The binder covers a largely helical surface of its target, an RNA polymerase sigma factor 70 region 4 type 2 domain-containing protein. This surface has a hydrophobic center, flanked by a tryptophan-bearing loop and a group of charged side chains.

Target sequence: MRDSIDPDFASYVDARQGRWLRTAALVYGDQARAEELLLHAFSRLALVWGRPDDPDVFVQRLLYQPALSRWRRLKVAPPGDDTTLVALAELTPVQRTVFVLLHYEELTEFEIGDLLNLSHTAVHGHGQTALSRFRTGLGLGDWRNPAERR

Starting minibinder, 75 residues: MKGVLEFLRRSTAGVPTVAEAIALAPFLFRKGAKEIDESDDDDDDKFEKFDELVSIFFRFMRELDELEEEERRRQ

Backbone model:
């Protein structure tokens, strides 16, 4: 018996790897790093396949939590002059992670807090700051929340 | 406002290819963002509309990426 891959696990990975690779590439700004982390996360899941109640949460914690604990070289400017991706690269790692999970993955602030081990208030603050910085990175005007201005 | 998707439908007069849509989406996003910036809305409304536009743009990009993957996986 030489087959080490459970067909159900292979199907699970196939259904998810494309989306999560794209999400991680946005979070880390580095395609190779995203591939490395996703491979690592799936390899860990393979060892315990069938045991986690929520394998999606298991993988996503391994995929995204590293972004919070380190500064990384930011990969700026994907192919072409995409000012949108440049603006994304100017966010701090935690701000970019929260921003991408909110807008690309469309996770709730509660779900993001659970994945990143952050309070709802912290996630909300990071999301609002990220959105404001993203606006600035695009060269748009300085729109302020009246609550921030007395 | 319907944002990028509605604009795309009206601008192409037809159904664009997935590759064409991916290439156009960042331009349409920046056009929409500039319209918000230049509008008469107060700052709170601008921020709310920008939040919505950003969500629409990234959702649209994700959906286009998924369609592109499906086309490649067909064989």
């Amino acid at each position: 018996m030489r087959d080490s891959i459970d067909p159900d696990f292979a199907s699970y990975v196939d259904a998810r790897q494309g989306r999560w690779l794209r999400t991680a590439a946005l979070v880390y700004g580095d395609q190779a790093r995203a591939e490395e982390l996703l491979l690592h996360a799936f390899s860990r899941l393979a060892l315990v396949w069938g045991r986690p109640d929520d394998p999606d949460v298991f993988v996503q914690r391994l995929l995204y939590q590293p972004a919070l604990s380190r500064w990384r070289r930011l990969k700026v400017a994907p192919p072409g002059d995409d000012t949108t991706l440049v603006a994304l690269a100017e966010l701090t790692p935690v701000q970019r992670t929260v921003f991408v999970l909110l807008h690309y993955e469309e996770l709730t602030e509660f779900e993001i807090g659970d994945l990143l081990n952050l309070s709802h208030t912290a996630v909300h603050g990071h999301g609002q700051t990220a959105l404001s910085r993203f606006r600035t990175g695009l060269g748009l005007g300085d729109w302020r929340n009246p609550a921030e201005r007395r | 406002m319907k944002g990028v998707l509605e604009f795309l439908r009206r601008s192409t007069a037809g159904v664009p290819t997935v590759a064409e849509a991916i290439a156009l989406a960042p331009f349409l996003f920046r056009k929409g963002a500039k319209e918000i910036d230049e509008s008469d809305d107060d700052d709170d409304d601008k921020f709310e509309k920008f939040d919505e536009l950003v969500s629409i743009f990234f959702r649209f990009m994700r959906e286009l990426d998924e369609l592109e993957e499906e086309e490649r996986r067909r064989q």

The binder meets the target with its second and third helices. All structures and binding effects described here are computed predictions, not measurements.

The first trial makes F47Q, V54T and S55H in the binder's third helix. F47 rests on target L131 and S132, V54 sits in the hydrophobic center, and S55 hydrogen-bonds to target H103. The prediction classes this mutant as affinity-reducing. Q47 hydrogen-bonds to target R135 and W143, T54 keeps valine's neighbors, and H55 touches H103 without bonding. The new polar contacts may not repay the lost aromatic packing.

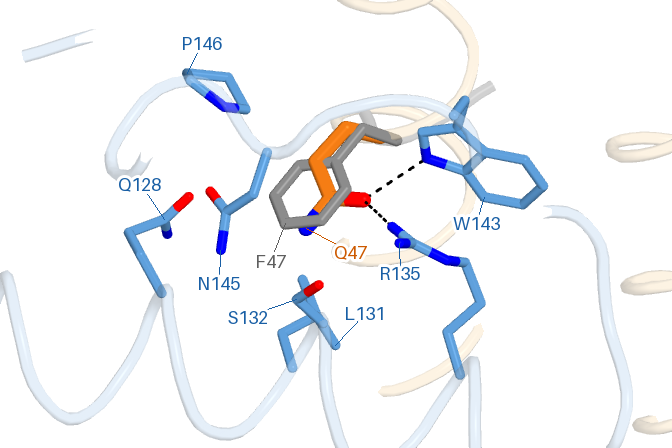
F47Q, old side chain gray and new orange, with target residues including L131, R135 and W143 in blue. Here and below, any dashes link polar atoms that lie close in one sampled model; the text goes by what most predictions agree on, which may be fewer bonds.

Trial 2 makes R62Y and D65I. Both original residues hydrogen-bond to target Y104, and they form salt bridges with target E106 and R22, respectively. Predicted binding with this pair worsens sharply. The replacements lie against R22 but make none of those bonds, suggesting that this charged edge needs polar partners.

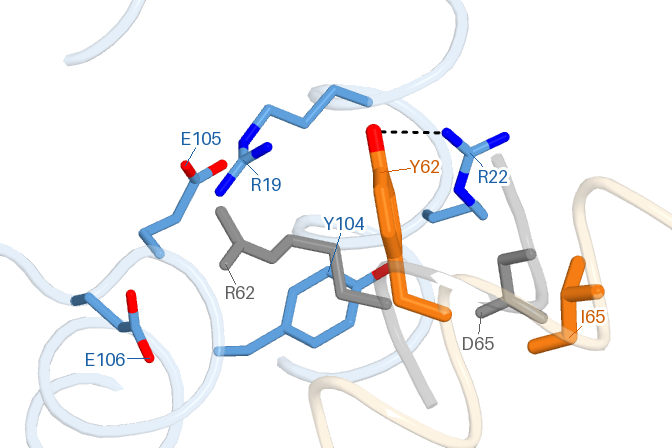
R62Y and D65I near target R22, Y104 and E106.

Trial 3 combines V54T and S55H, both beside target H103, with K46W, whose lysine leans on target W143. Once these are made, the modelled interaction is badly undermined. W46 reaches target R135 and W143, but binder I36 and D37 lose contacts with the target loop, perhaps because the bulky ring disturbs their fit.

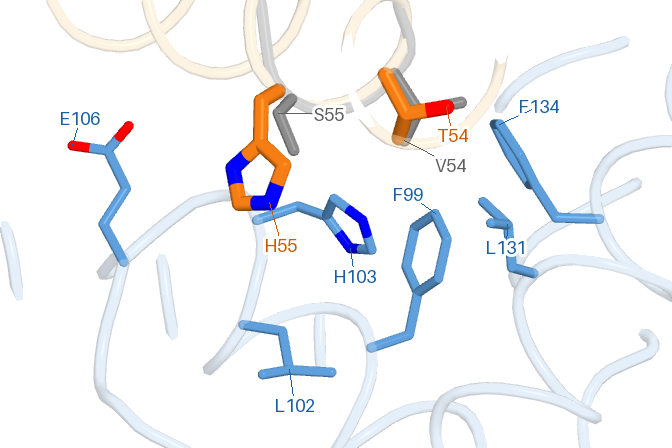
V54T and S55H near target F99, H103 and F134.

Trial 4 makes D37M and D43E. These aspartates touch target W143 and hydrogen-bond to the loop's backbone at G141 and R144, respectively. Given both mutations, the variant is expected to fall far short of the running best. M37 keeps only nonpolar contacts, and E43 hardly reaches the target. Short carboxylates probably suit the spacing of these backbone groups.

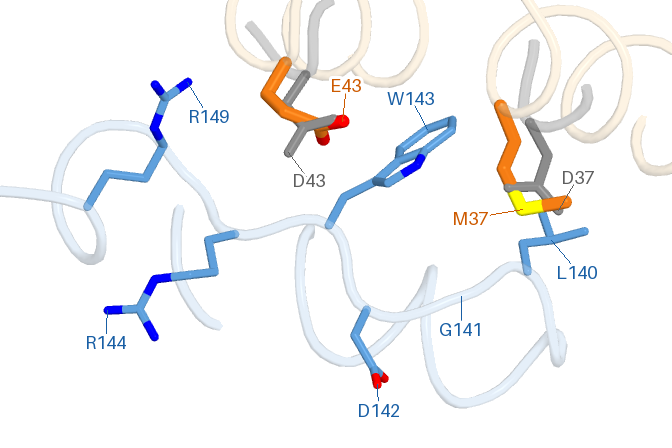
D37M and D43E near target G141, W143 and R144.

Trial 5 pairs V54T with E66D. V54 lies among target F99, H103, L131 and F134, while E66 only grazes target R19 and R22. Checked in silico, the pair looks like an upgrade. T54, similar in shape to valine, keeps the same neighbors, and D66 forms a salt bridge with R22. That bridge is a plausible cause, although neither mutation is tested alone. Both enter the running best.

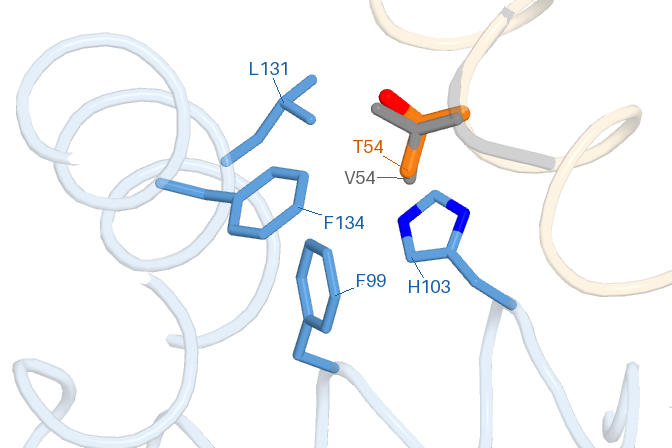
V54T among target F99, H103, L131 and F134.

Trial 6 makes F47W, D51E and S55H. In the running best, F47 spans target L131, S132 and the loop from W143 to P146; D51 touches L131, and S55 bonds to target H103. If you make these mutations, predicted binding goes up. W47 covers much the same patch with a larger ring, E51 stays on L131, and H55 hydrogen-bonds to target H103 and E106. Fuller packing and the added bond may both help, and all three mutations are carried forward. S55H also belongs to two losing sets, so a group's result need not describe each member.

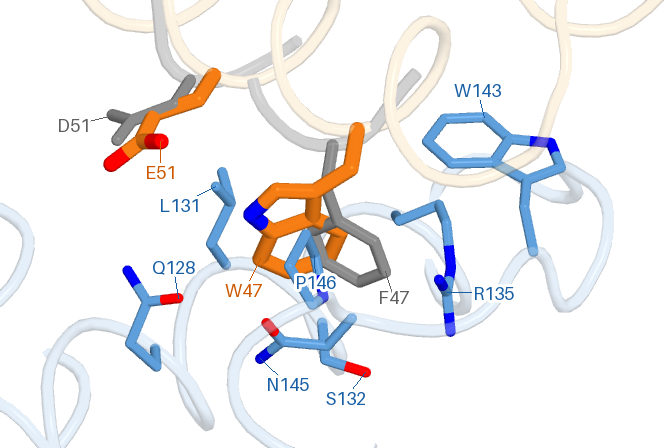
F47W and D51E near target L131, W143 and P146.

Trial 7 makes E51H, F58R and R62E. E51 touches target L131, F58 nestles among target F99, H103, Y104 and F134, and R62 pairs with target E106. The mutant's computed classification is strongly affinity-reducing. No reliable bound arrangement emerges, so new contacts are unknown. Burying a charge and facing E106 with another acid are both plausible costs.

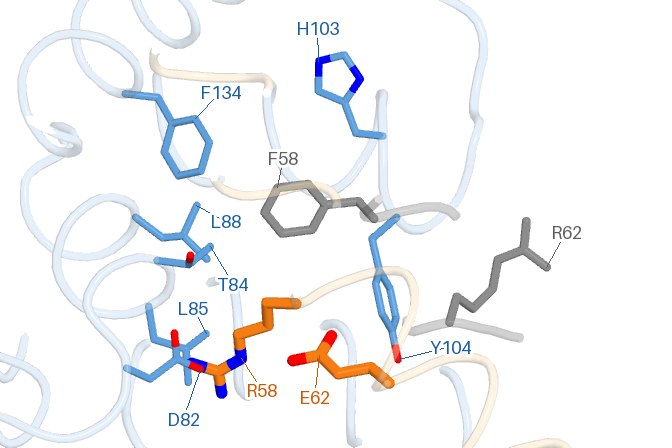
F58R and R62E, laid onto the earlier design's pose, near target H103, Y104 and F134.

Trial 8 again replaces the central ring through F58R, now with M61W, whose methionine just brushes target Y104. Binding with these mutations is predicted to worsen greatly. This variant cannot be placed confidently either. The shared F58R suggests that arginine suits the hydrophobic center poorly, though W61 may contribute.

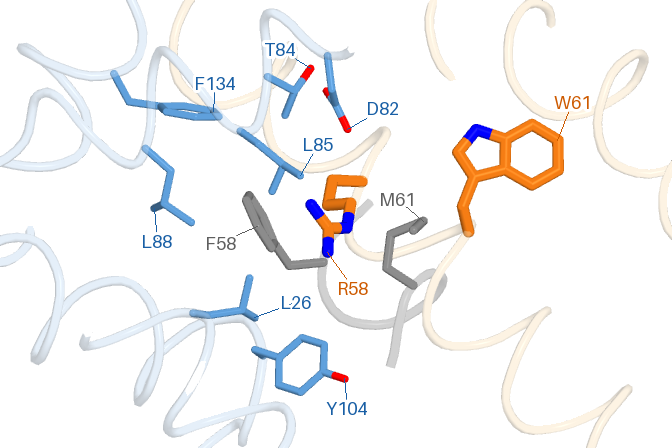
F58R and M61W, laid onto the earlier design's pose, near target T84, Y104 and F134.

Trial 9 makes K46V and W47N, shrinking two side chains that lie against target W143. Once they are made, the predicted interaction is severely weakened. Both positions leave W143, N47 hydrogen-bonds to target R135, and binder D43 loses its hold on the loop. The shorter residues probably leave that loop poorly supported.

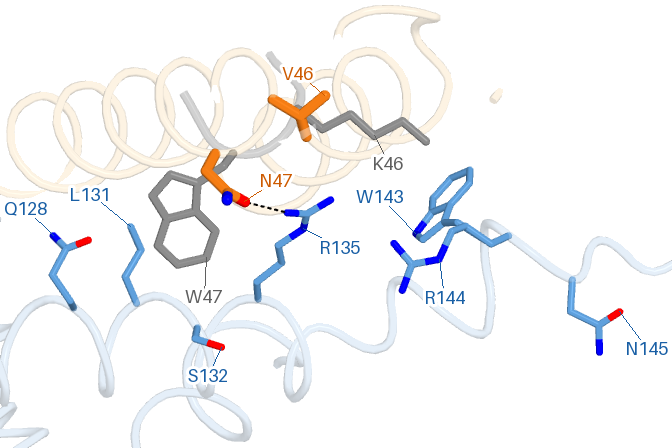
K46V and W47N near target R135, W143 and R144.

Trial 10 makes P26E and W47Q. P26, in the second helix, skims target D82 and T84, while W47 stretches from target L131 to the loop. Given this pair, the variant is expected to bind less well than the running best. Q47 hydrogen-bonds to target S132, R135 and W143 but gives up the ring's packing, and E26 approaches the like-charged D82. The lost packing may be the larger cost.

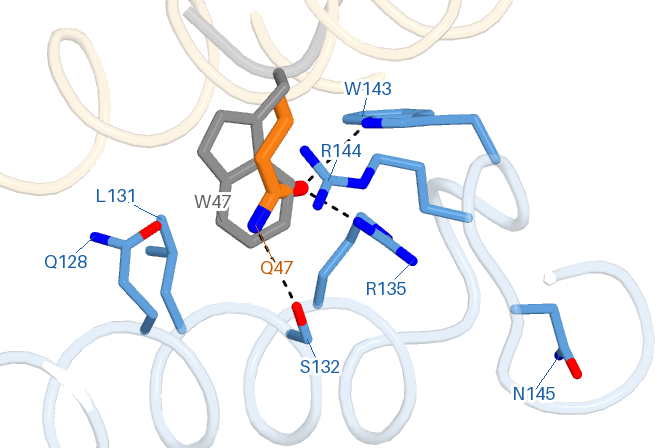
W47Q near target S132, R135 and W143.

Trial 11 makes F50W, F58P and R73A. F50 fits among target L131, F134, R135, L138, L140 and W143, F58 occupies the center, and R73 pairs with target D14. In silico, this looks like a major downgrade. No trustworthy pose is available to explain it. Tryptophan could crowd its site, proline could distort the helix, and alanine cannot form a salt bridge.

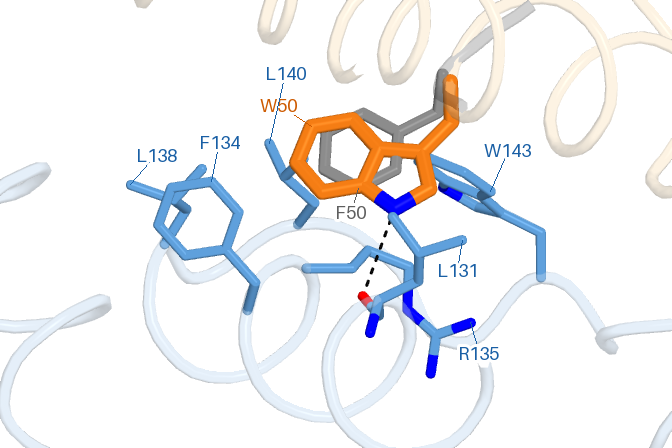
F50W near target F134, L138 and W143.

Trial 12 joins P26E, at the rim near target D82, with D37A, whose aspartate hydrogen-bonds to target G141 and W143. If you make both, modelled binding goes down. E26 finds no steady partner, and A37 merely rests on W143. Losing the aspartate's hold on the loop is the likelier cause.

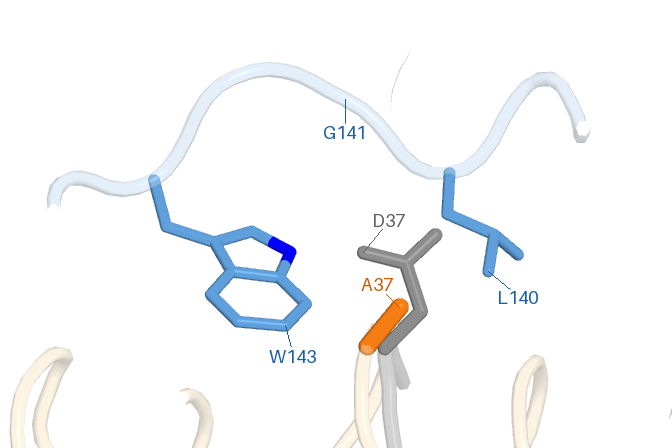
D37A near target L140, G141 and W143.

Trial 13 makes E51D and R62K, each conserving charge. E51 touches target L131, while R62 bonds to target E106 and the backbone of Y104. The prediction classes the mutant as strongly affinity-reducing. D51 still touches L131, but K62 makes neither bond, and binder H55 also loses E106. Lysine may be unable to reproduce the bonding of arginine's broad guanidinium group.

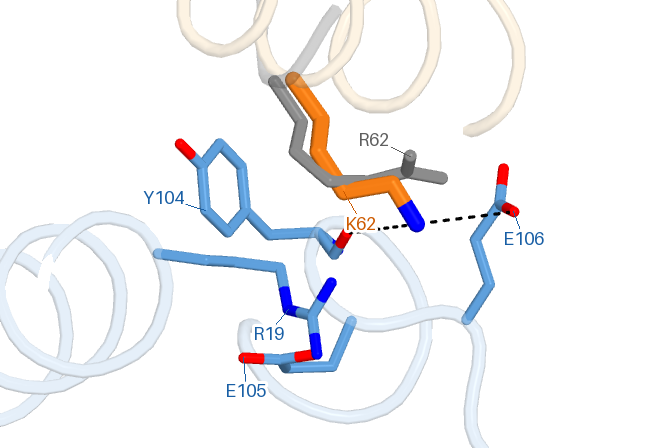
R62K near target R19, Y104 and E106.

Trial 14 makes E6R, W47Q and E52M. Neither glutamate has a steady target contact, whereas W47 lies along the target loop. Predicted binding with this set roughly holds, and the running best is unchanged. Q47 makes the same hydrogen bonds as in trial 10 but now also stays against target W143, N145 and P146. That retained packing may explain the difference, though the partner mutations differ too.

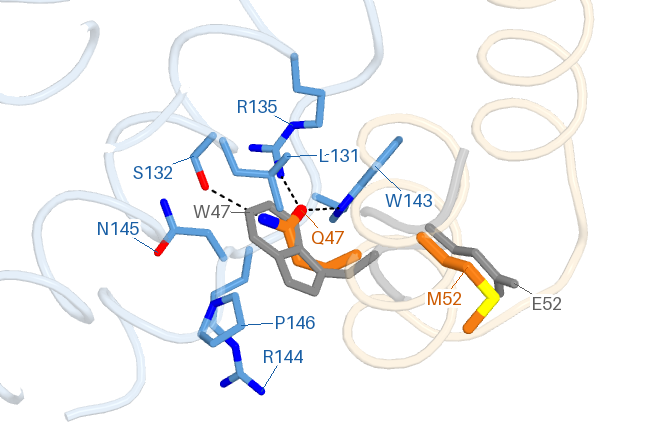
W47Q and E52M, with target S132, R135, W143 and P146.

Trial 15 makes S11A, L24E and P26E. Of the original residues, only P26 shows even a slight contact, with target D82 and T84. Once these are made, the modelled interaction is about preserved, and none is kept. A11 and E24 have no steady target partners, and E26 again nears D82. These positions appear to contribute little.

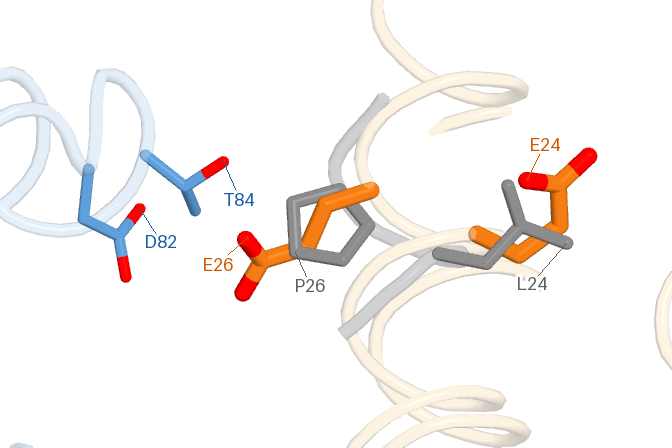
P26E and L24E, with target D82 and T84.

Trial 16 makes W47E and D66E. W47 covers target L131 and the loop, and D66 pairs with target R22. Given these mutations, binding is expected to fall short of the running best. E47 gains a salt bridge with target R135 and a hydrogen bond to W143 but loses the packing, while E66 scarcely reaches R22. Either loss could account for the decline.

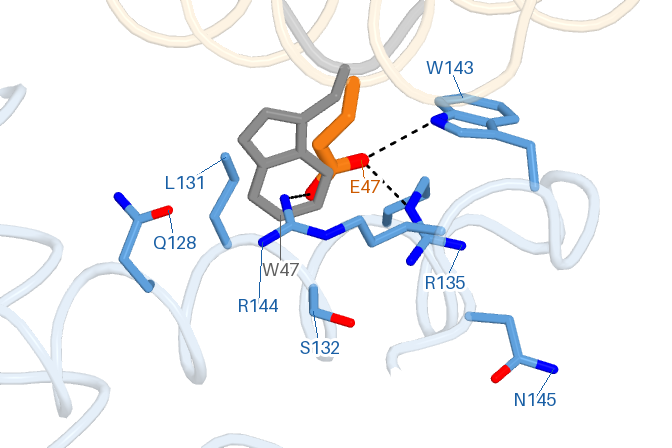
W47E near target L131, R135 and W143.

The best design overall comes from trial 6. It carries F47W, D51E, V54T, S55H and E66D, and is predicted to bind far better than the start.

Final sequence: MKGVLEFLRRSTAGVPTVAEAIALAPFLFRKGAKEIDESDDDDDDKWEKFEELTHIFFRFMRELDDLEEEERRRQ

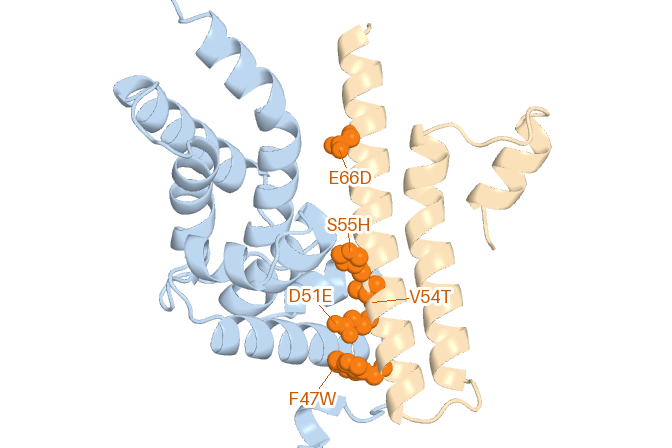
The final complex, target pale blue and binder pale orange, with side chains that differ from the start as orange spheres.

Against this target, the predictions favor an aromatic core bordered by precisely sized polar side chains. Binder F50 and F58 cover the hydrophobic center, with a small threonine at 54. Position 47 fares best when it packs against the target's W143 loop, as tryptophan does and glutamine does in one combination. Binder aspartates at 37 and 43 hold that loop's backbone. Across the interface, binder H55 and R62 engage target E106, while binder D65 and D66 pair with target R22.

The predictions disfavor combinations that put charge or proline at binder position 58, shrink 46 and 47 together, or remove the polar anchors. Even swaps that conserve charge deserve caution, because side-chain length and shape appear to decide which bonds can form.